Researcher: The target is a bacterial beta-lactamase hydrolase-like protein phosphatase-like domain-containing protein.

Target sequence: MLNEQQINDQITIGGKPDANEIQNLKQRGFRTIVNLLTPDEPGYAGEEREVEDAGLTYASVPVSPDLLDDIAVARFTGAITSSDGPVAVHCKGGGRAGIMTLLHLAVNSGWTLQHALDEGEKMGVKIGPDSPYRAFFEDYMRRHSAGER

Starting nanobody, numbered sequentially: QVQLVESGGGSVQAGGSLRLSCAASGYTDSIAIMGWFRQAPGKEREGVAALRTKDGRTYYADSVKGRFTVSLDNAKNTVYLQMNSLKPEDTALYYCAAVLFRVSGRLPEKFYQYWGQGTQVTVSA

Predicted complex (target, then binder):
């Protein structure tokens, strides 16, 4: 995948794979492809069939600045935790995949907001103050991470 | 948060009919799949029927094909299971379940994120 990065043993992130890249992911032992594209983005509509033809599980979890909410996180967590093997998470270029994966790891590991931001920097995740996703990321962490809400 | 509440369970004689309802509340417009599961005493929970909310595709377990029908009322955010020609082996606790994301393939229980409390169906010989 474009900008492909293995995050851990279960999760690899990247940009949109084509049909050949999807077949390669299958051969590499991936079990699930999580598509973060919105339905109106180029290439969304054809991917479900390409993933099924490769013998992989397809999950659609649309993410955009207007579609990032507690439901999007619930969808993402469900897609990750339900897989019986390694997961490829993609959007257009990998940016949204990185943000969603970082949030998932931070909540599951009980990280503070600052620790999550520090780990995000190491991963090259662009969740700075100017990111349209930053406010939700901070609010979600405050409600669900490192303690009770 | 999605909440699911089943109703319509009860006791019926073999050959009879029941209609189960599952009322969804919360993020109902976000539900991609509604499914029915059942668990008989001492058995593993099994998939019975499912419906994809966006395209209306349905799936049935072989044991219920031709007897059970799943349907959706979008205006009420309610999925139904019409159960006809009931048999004693249909006796079980029936669960409604929901998935918020489109997933490919069959009705894998592991993808269902929200579950109701269940409604008992008892079919007498």
């Amino acid at each position: 995948m474009l900008n492909e990065q293995q995050i851990n043993d279960q999760i690899t992130i990247g940009g949109k794979p084509d049909a050949n890249e999807i077949q390669n992911l299958k051969q590499r032992g991936f079990r699930t492809i999580v598509n973060l594209l919105t339905p109106d983005e180029p290439g969304y509509a054809g991917e479900e069939r390409e993933v099924e033809d490769a013998g992989l599980t397809y999950a659609s979890v649309p993410v955009s600045p207007d579609l990032l909410d507690d439901i999007a996180v619930a969808r993402f967590t469900g897609a990750i935790t339900s897989s019986d093997g390694p997961v490829a998470v993609h959007c257009k270029g990998g940016g949204r995949a990185g943000i969603m994966t970082l949030l998932h790891l931070a909540v599951n590991s009980g990280w503070t907001l600052q620790h999550a931001l520090d780990e995000g920097e190491k991963m090259g995740v662009k969740i700075g103050p100017d990111s349209p996703y930053r406010a939700f990321f901070e609010d979600y962490m405050r409600r669900h991470s490192a303690g009770e809400r | 948060q999605v909440q699911l509440v089943e109703s319509g369970g009860g006791s019926v004689q073999a050959g009879g009919s029941l209609r189960l309802s599952c009322a969804a509340s919360g993020y109902t417009d976000s539900i991609a799949i509604m499914g029915w599961f059942r668990q008989a005493p001492g058995k593993e929970r099994e998939g019975v029927a499912a419906l994809r909310t966006k395209d209306g595709r349905t799936y049935y377990a072989d044991s219920v094909k031709g007897r059970f029908t799943v349907s959706l009322d979008n205006a009420k955010n309610t999925v139904y299971l019409q159960m006809n020609s009931l048999k004693p082996e249909d006796t079980a606790l029936y669960y409604c379940a929901a998935v918020l994301f489109r997933v490919s393939g069959r009705l894998p229980e592991k993808f269902y994120q929200y579950w109701g409390q269940g409604t008992q169906v008892t079919v007498s010989a």

Modeller: Every structure and change in binding here is a computational prediction, not a measurement.

Researcher: The first variant is Phe101Tyr/Arg102Lys, in the binder's CDR3. Phe101 rests against target Ala59, Arg75, Gly78 and Ala79, while Arg102 forms a salt bridge with target Glu48 and a backbone hydrogen bond with Ser60. Is the binder predicted to attach better afterwards?

Modeller: No, it is predicted to attach less well. The variant has no reliable placement on the target, so its contacts are unknown. Both substitutions are conservative, and their effects cannot be separated.

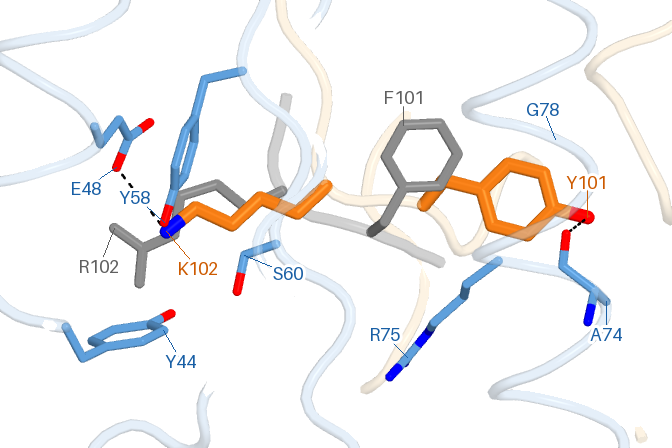
Phe101Tyr/Arg102Lys near target Glu48, Ser60, Arg75 and Gly78, with old side chains gray, new ones orange and target residues blue. Each close-up shows one of several predicted models, with close polar atoms joined by dashes; some don't hold up in repeat predictions, and the text doesn't count them.

Researcher: Phe101Tyr/Gln113Phe repeats the tyrosine and replaces binder Gln113, which hydrogen bonds to the backbone of target Ala74. Does this weaken or strengthen predicted binding?

Modeller: It weakens predicted binding, and the bound arrangement is again uncertain. Phenylalanine cannot make glutamine's side-chain hydrogen bond, and tyrosine's hydroxyl may fit poorly among the small target residues around Phe101. The tyrosine is common to both variants, but neither isolates it.

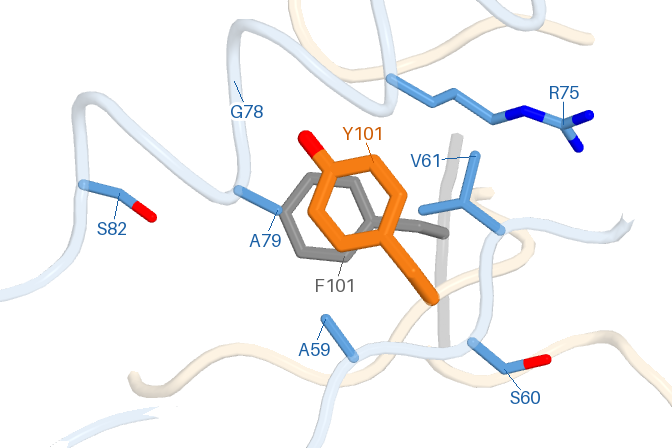
Phe101Tyr with target Ala59, Arg75, Gly78 and Ala79.

Researcher: Leu100Asp changes a CDR3 residue whose backbone hydrogen bonds to target Arg75. True or false: the binder is no longer expected to bind as well as the parent sequence.

Modeller: True, it is expected to bind less well. An aspartate near arginine might suggest a salt bridge, but no dependable bound structure emerges to support one.

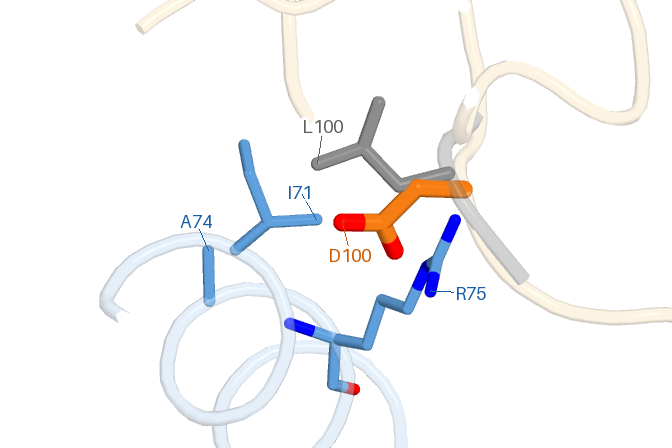
Leu100Asp laid onto the parent sequence's pose, beside target Ile71, Ala74 and Arg75.

Researcher: Leu100Phe keeps a hydrophobic side chain at that backbone contact with target Arg75. Does the modelled binder attach better than before?

Modeller: No, its modelled attachment is poorer, and its position on the target is unresolved. Hydrophobic character alone seems insufficient, so leucine's shape may matter.

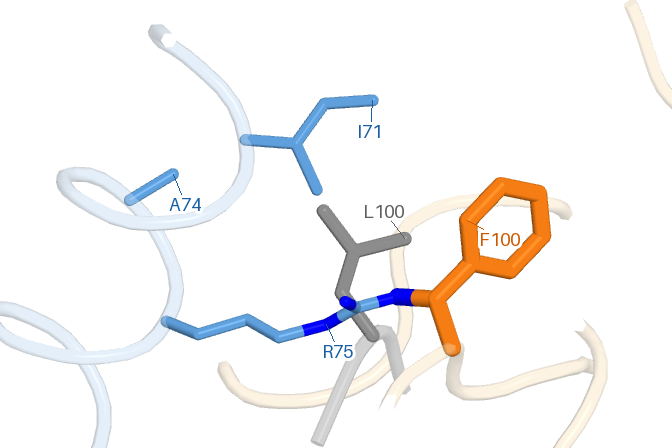
Leu100Phe beside target Ile71, Ala74 and Arg75.

Researcher: Leu100Tyr puts a ring with a hydroxyl at the same contact. Does it weaken or strengthen binding in the prediction?

Modeller: It weakens predicted binding, with no trustworthy contacts to inspect. Since an acid and both aromatics fall short, I infer that leucine's branched aliphatic side chain helps position the loop backbone against target Arg75.

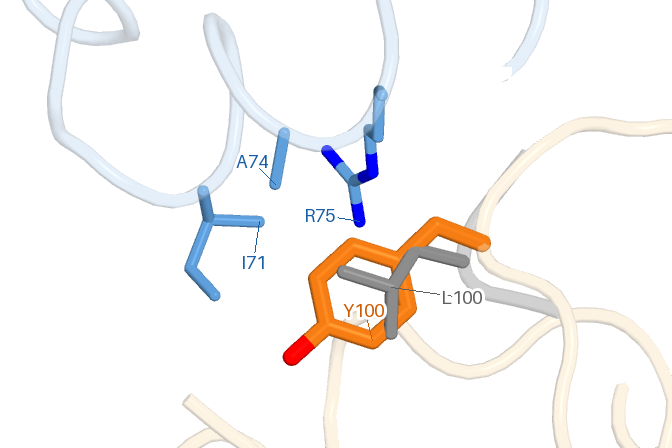
Leu100Tyr laid onto the parent sequence's pose, with target Ile71, Ala74 and Arg75.

Researcher: In Lys54Ser/Lys110Arg, binder Lys54 in CDR2 has no persistent target contact, while Lys110 in CDR3 lies against target Ser82 and forms a salt bridge with Asp84. True or false: predicted binding falls below that of the parent sequence.

Modeller: False; predicted binding is far better, and this becomes the parent sequence. Arg110 keeps the lysine's contacts, lies against target Asp84 and adds a hydrogen bond to the Ser82 backbone. Its broad guanidinium group can plausibly engage a carboxylate and a backbone carbonyl together. Binder Ser54 makes no lasting contact, but the gain belongs to the pair, since neither substitution appears alone.

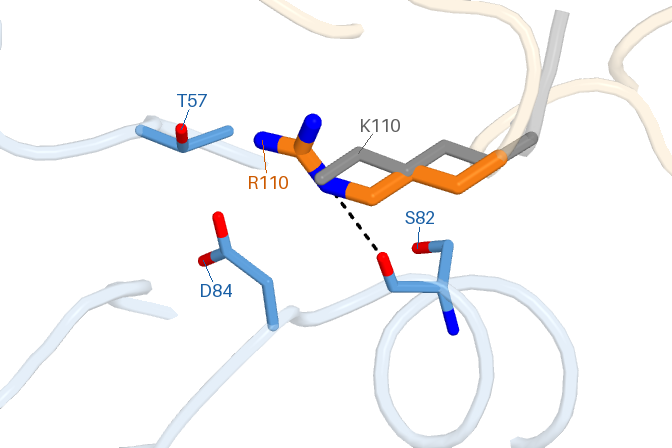
Lys110Arg with target Thr57, Ser82 and Asp84.

Researcher: Arg102Glu reverses the charge of the binder residue that pairs with target Glu48 and bonds to the Ser60 backbone. Is attachment expected to improve?

Modeller: No, it is expected to be about as before, so the parent sequence keeps Arg102. Glu102 loses the salt bridge but retains the backbone hydrogen bond. That suggests this salt bridge contributes little overall, as can happen when charged groups are well solvated apart.

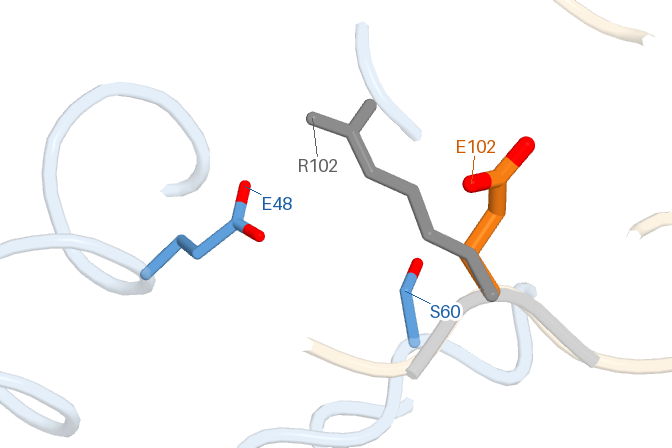
Arg102Glu with target Glu48 and Ser60.

Researcher: Arg57Ser replaces a binder CDR2 residue with no consistent target contact. Does it weaken or strengthen computed binding?

Modeller: It strengthens computed binding and joins the parent sequence. Ser57 has no consistent contact either, although binder Arg102 now also rests against target Ser60. The effect may be indirect; the contacts don't establish its cause.

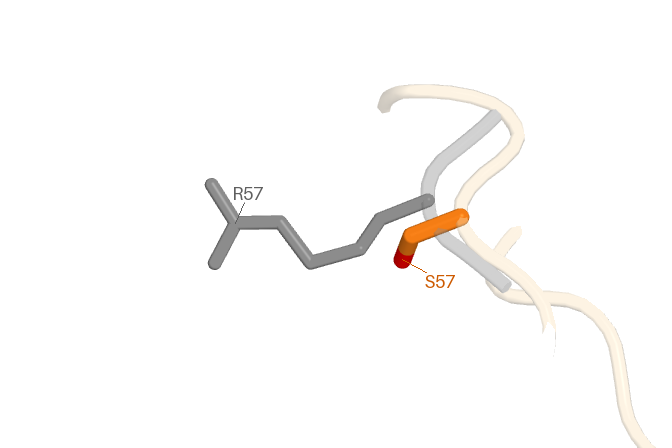
Arg57Ser, with no target residue close enough to be drawn.

Researcher: Next is Ser104Thr/Arg110Asn. Binder Ser104 touches target Glu48 and Glu52, and both its backbone and hydroxyl hydrogen bond to the backbone of target Tyr58. Binder Arg110 engages target Ser82 and Asp84. True or false: the variant is predicted to bind less well than the parent sequence.

Modeller: True, it is predicted to bind far less well. Thr104 keeps the packing and backbone pairing but loses the side-chain hydrogen bond. Asn110 retains only the bond to the Ser82 backbone, and binder Arg102 no longer rests against target Ser60. Threonine's methyl may misorient its hydroxyl, while asparagine is short and uncharged. Either or both could explain the drop.

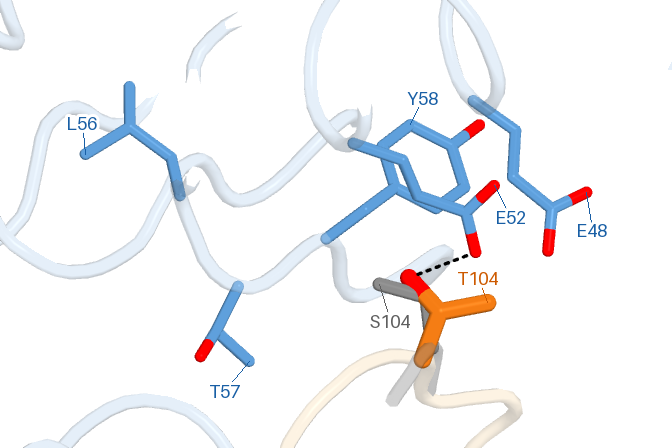
Ser104Thr with target Glu48, Glu52 and Tyr58.

Researcher: Ser104Gly alone removes the side chain that bonds to the backbone of target Tyr58. Does the binder attach better in the prediction?

Modeller: No, predicted attachment is far worse. Gly104 only grazes target Glu48, Glu52 and Tyr58, without serine's hydrogen bonds, and binder Arg102 loses its packing against Ser60. Serine probably secures the loop to this target strand, whereas glycine lacks the hydroxyl and adds flexibility.

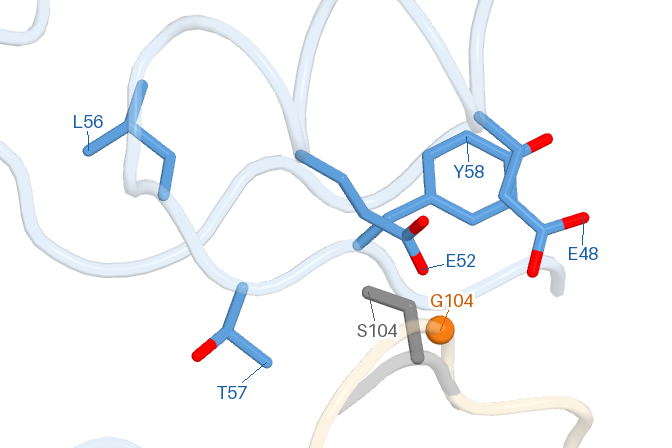
Ser104Gly with target Glu48, Glu52 and Tyr58.

Researcher: Ser30Glu changes a CDR1 residue that touches target Ile71 and hydrogen bonds through its backbone to Arg75. Does modelled binding weaken or strengthen?

Modeller: Modelled binding weakens. Yet Glu30 keeps those contacts and adds packing and a salt bridge with target Arg75, so the contacts don't explain the result. The cost of desolvating and immobilizing glutamate may outweigh what it gains.

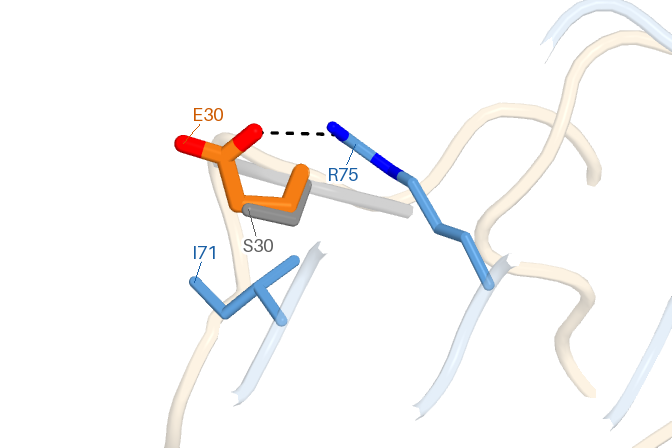
Ser30Glu with target Ile71 and Arg75.

Researcher: Phe101Gly removes the binder ring lying against target Ala59, Arg75, Gly78 and Ala79. True or false: expected binding no longer matches that of the parent sequence.

Modeller: True, expected binding is far weaker, and the binder cannot be placed with confidence. The ring probably fills a space between the target's strand and helix, where small alanine and glycine residues leave room. Glycine in the binder would leave that space empty.

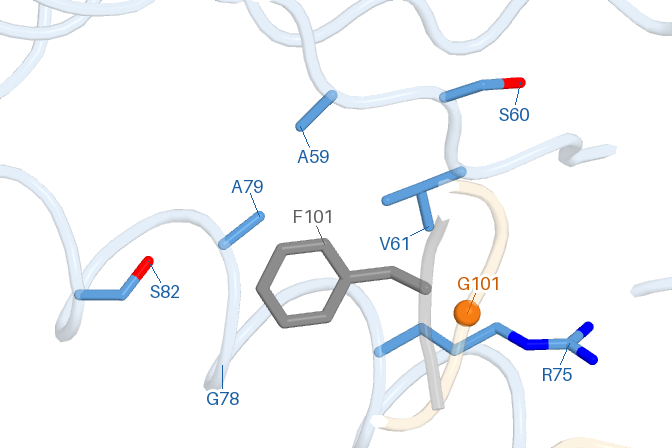
Phe101Gly laid onto the parent sequence's pose, with target Ala59, Arg75, Gly78 and Ala79.

Researcher: Tyr27Phe takes the hydroxyl off a CDR1 residue that leans on target Ile71. Is the binder predicted to attach better?

Modeller: No, it is predicted to attach far less well, with no reliable bound arrangement. Phenylalanine could in principle make the same contact, so that contact doesn't explain the loss. Perhaps the hydroxyl supports the binder's own loop structure.

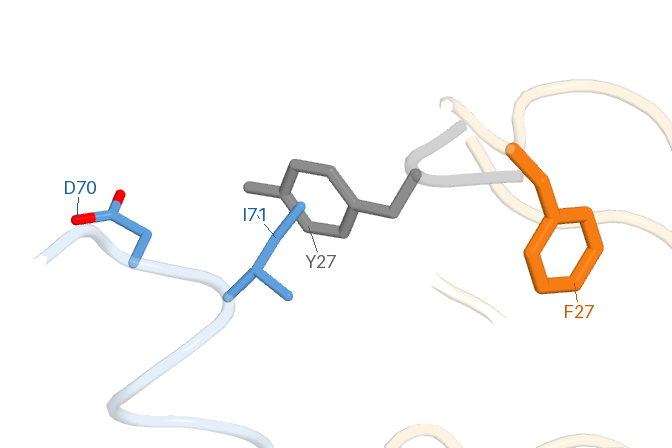
Tyr27Phe with target Asp70 and Ile71.

Researcher: Arg102Asp replaces the binder arginine that forms a salt bridge with target Glu48, rests against Ser60 and pairs with its backbone. Does it weaken or strengthen predicted binding?

Modeller: It strengthens predicted binding and enters the parent sequence. Asp102 keeps the backbone bond. Although it sits near the like charge of target Glu48, binder Arg52 and Arg106 now form salt bridges with that glutamate. Some packing is lost, between binder Ser104, Arg110 and Gln113 and target Glu48, Ser82 and Gly78, respectively. The new bridges plausibly outweigh these costs. Glutamate here makes little difference in the earlier parent sequence, so aspartate's shorter reach may matter more than charge reversal alone.

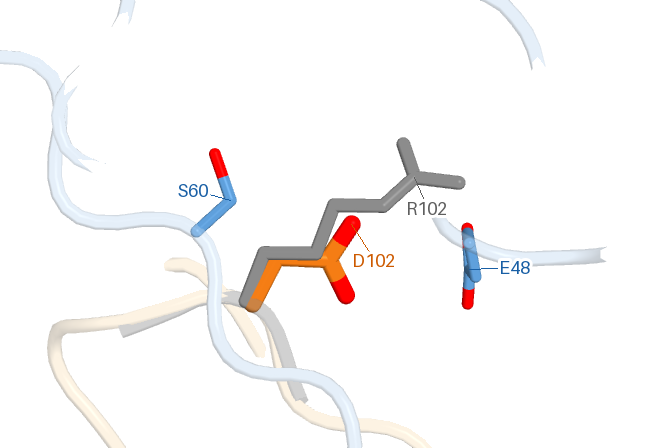
Arg102Asp with target Glu48 and Ser60.

Researcher: Ile33Leu changes a CDR1 residue with no regular target contact. True or false: computed binding is poorer than for the parent sequence.

Modeller: False; computed binding is about the same, and Ile33 stays. Leu33 also lacks a regular contact, consistent with a mild exchange outside the interface.

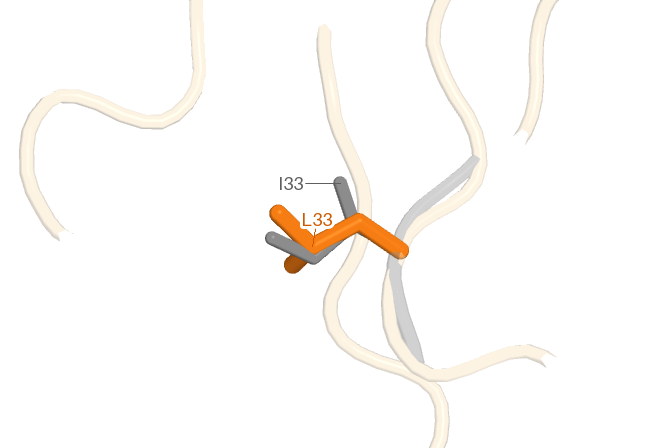
Ile33Leu, with no target residue near enough to be shown.

Researcher: Which design comes out best overall?

Modeller: The one carrying Lys54Ser/Arg57Ser/Arg102Asp/Lys110Arg. It is predicted to bind far better than the starting nanobody, with a confidently modelled interface.

Final sequence: QVQLVESGGGSVQAGGSLRLSCAASGYTDSIAIMGWFRQAPGKEREGVAALRTSDGSTYYADSVKGRFTVSLDNAKNTVYLQMNSLKPEDTALYYCAAVLFDVSGRLPERFYQYWGQGTQVTVSA

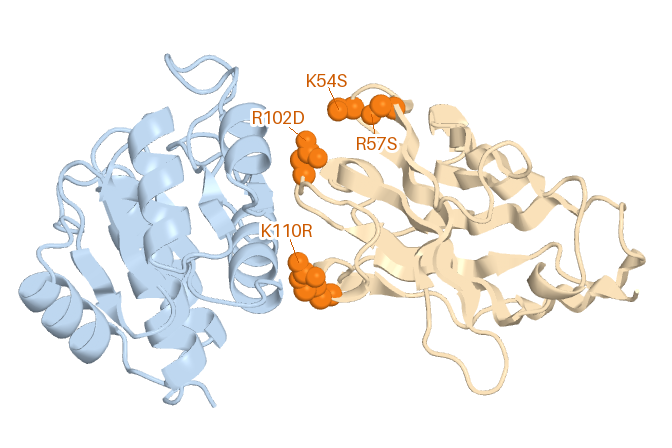
The whole final complex, with the target pale blue, the binder pale orange and side chains that differ from the start as orange spheres.

Researcher: What does this target want from a binder?

Modeller: The predictions favor a CDR3 that pairs with the target's strand, through binder positions 102 and 104 against the backbones of target Ser60 and Tyr58. Serine suits 104, where its hydroxyl adds a hydrogen bond. Along the target's helix, they favor the binder's Phe101 ring beside Gly78 and Ala79, Leu100 and Ser30 with their backbones bonded to Arg75, and Tyr27 against Ile71. Binder Gln113 and Phe111 keep their contacts with target Ala74 and Thr57.

For the target's acids, the best prediction has binder Arg110 reaching Asp84 and the Ser82 backbone, and binder Arg52 and Arg106 meeting Glu48, with a short aspartate at 102. It also has serines at binder positions 54 and 57, outside the contact surface.

The predictions argue against glycine at binder 101 or 104, aspartate or aromatic rings at 100, glutamate at 30 and removing the Tyr27 hydroxyl. Tyr101, Lys102, Thr104, Asn110 and Phe113 are disfavored only as members of pairs. An added salt bridge or a conservative substitution is no guarantee of better predicted binding.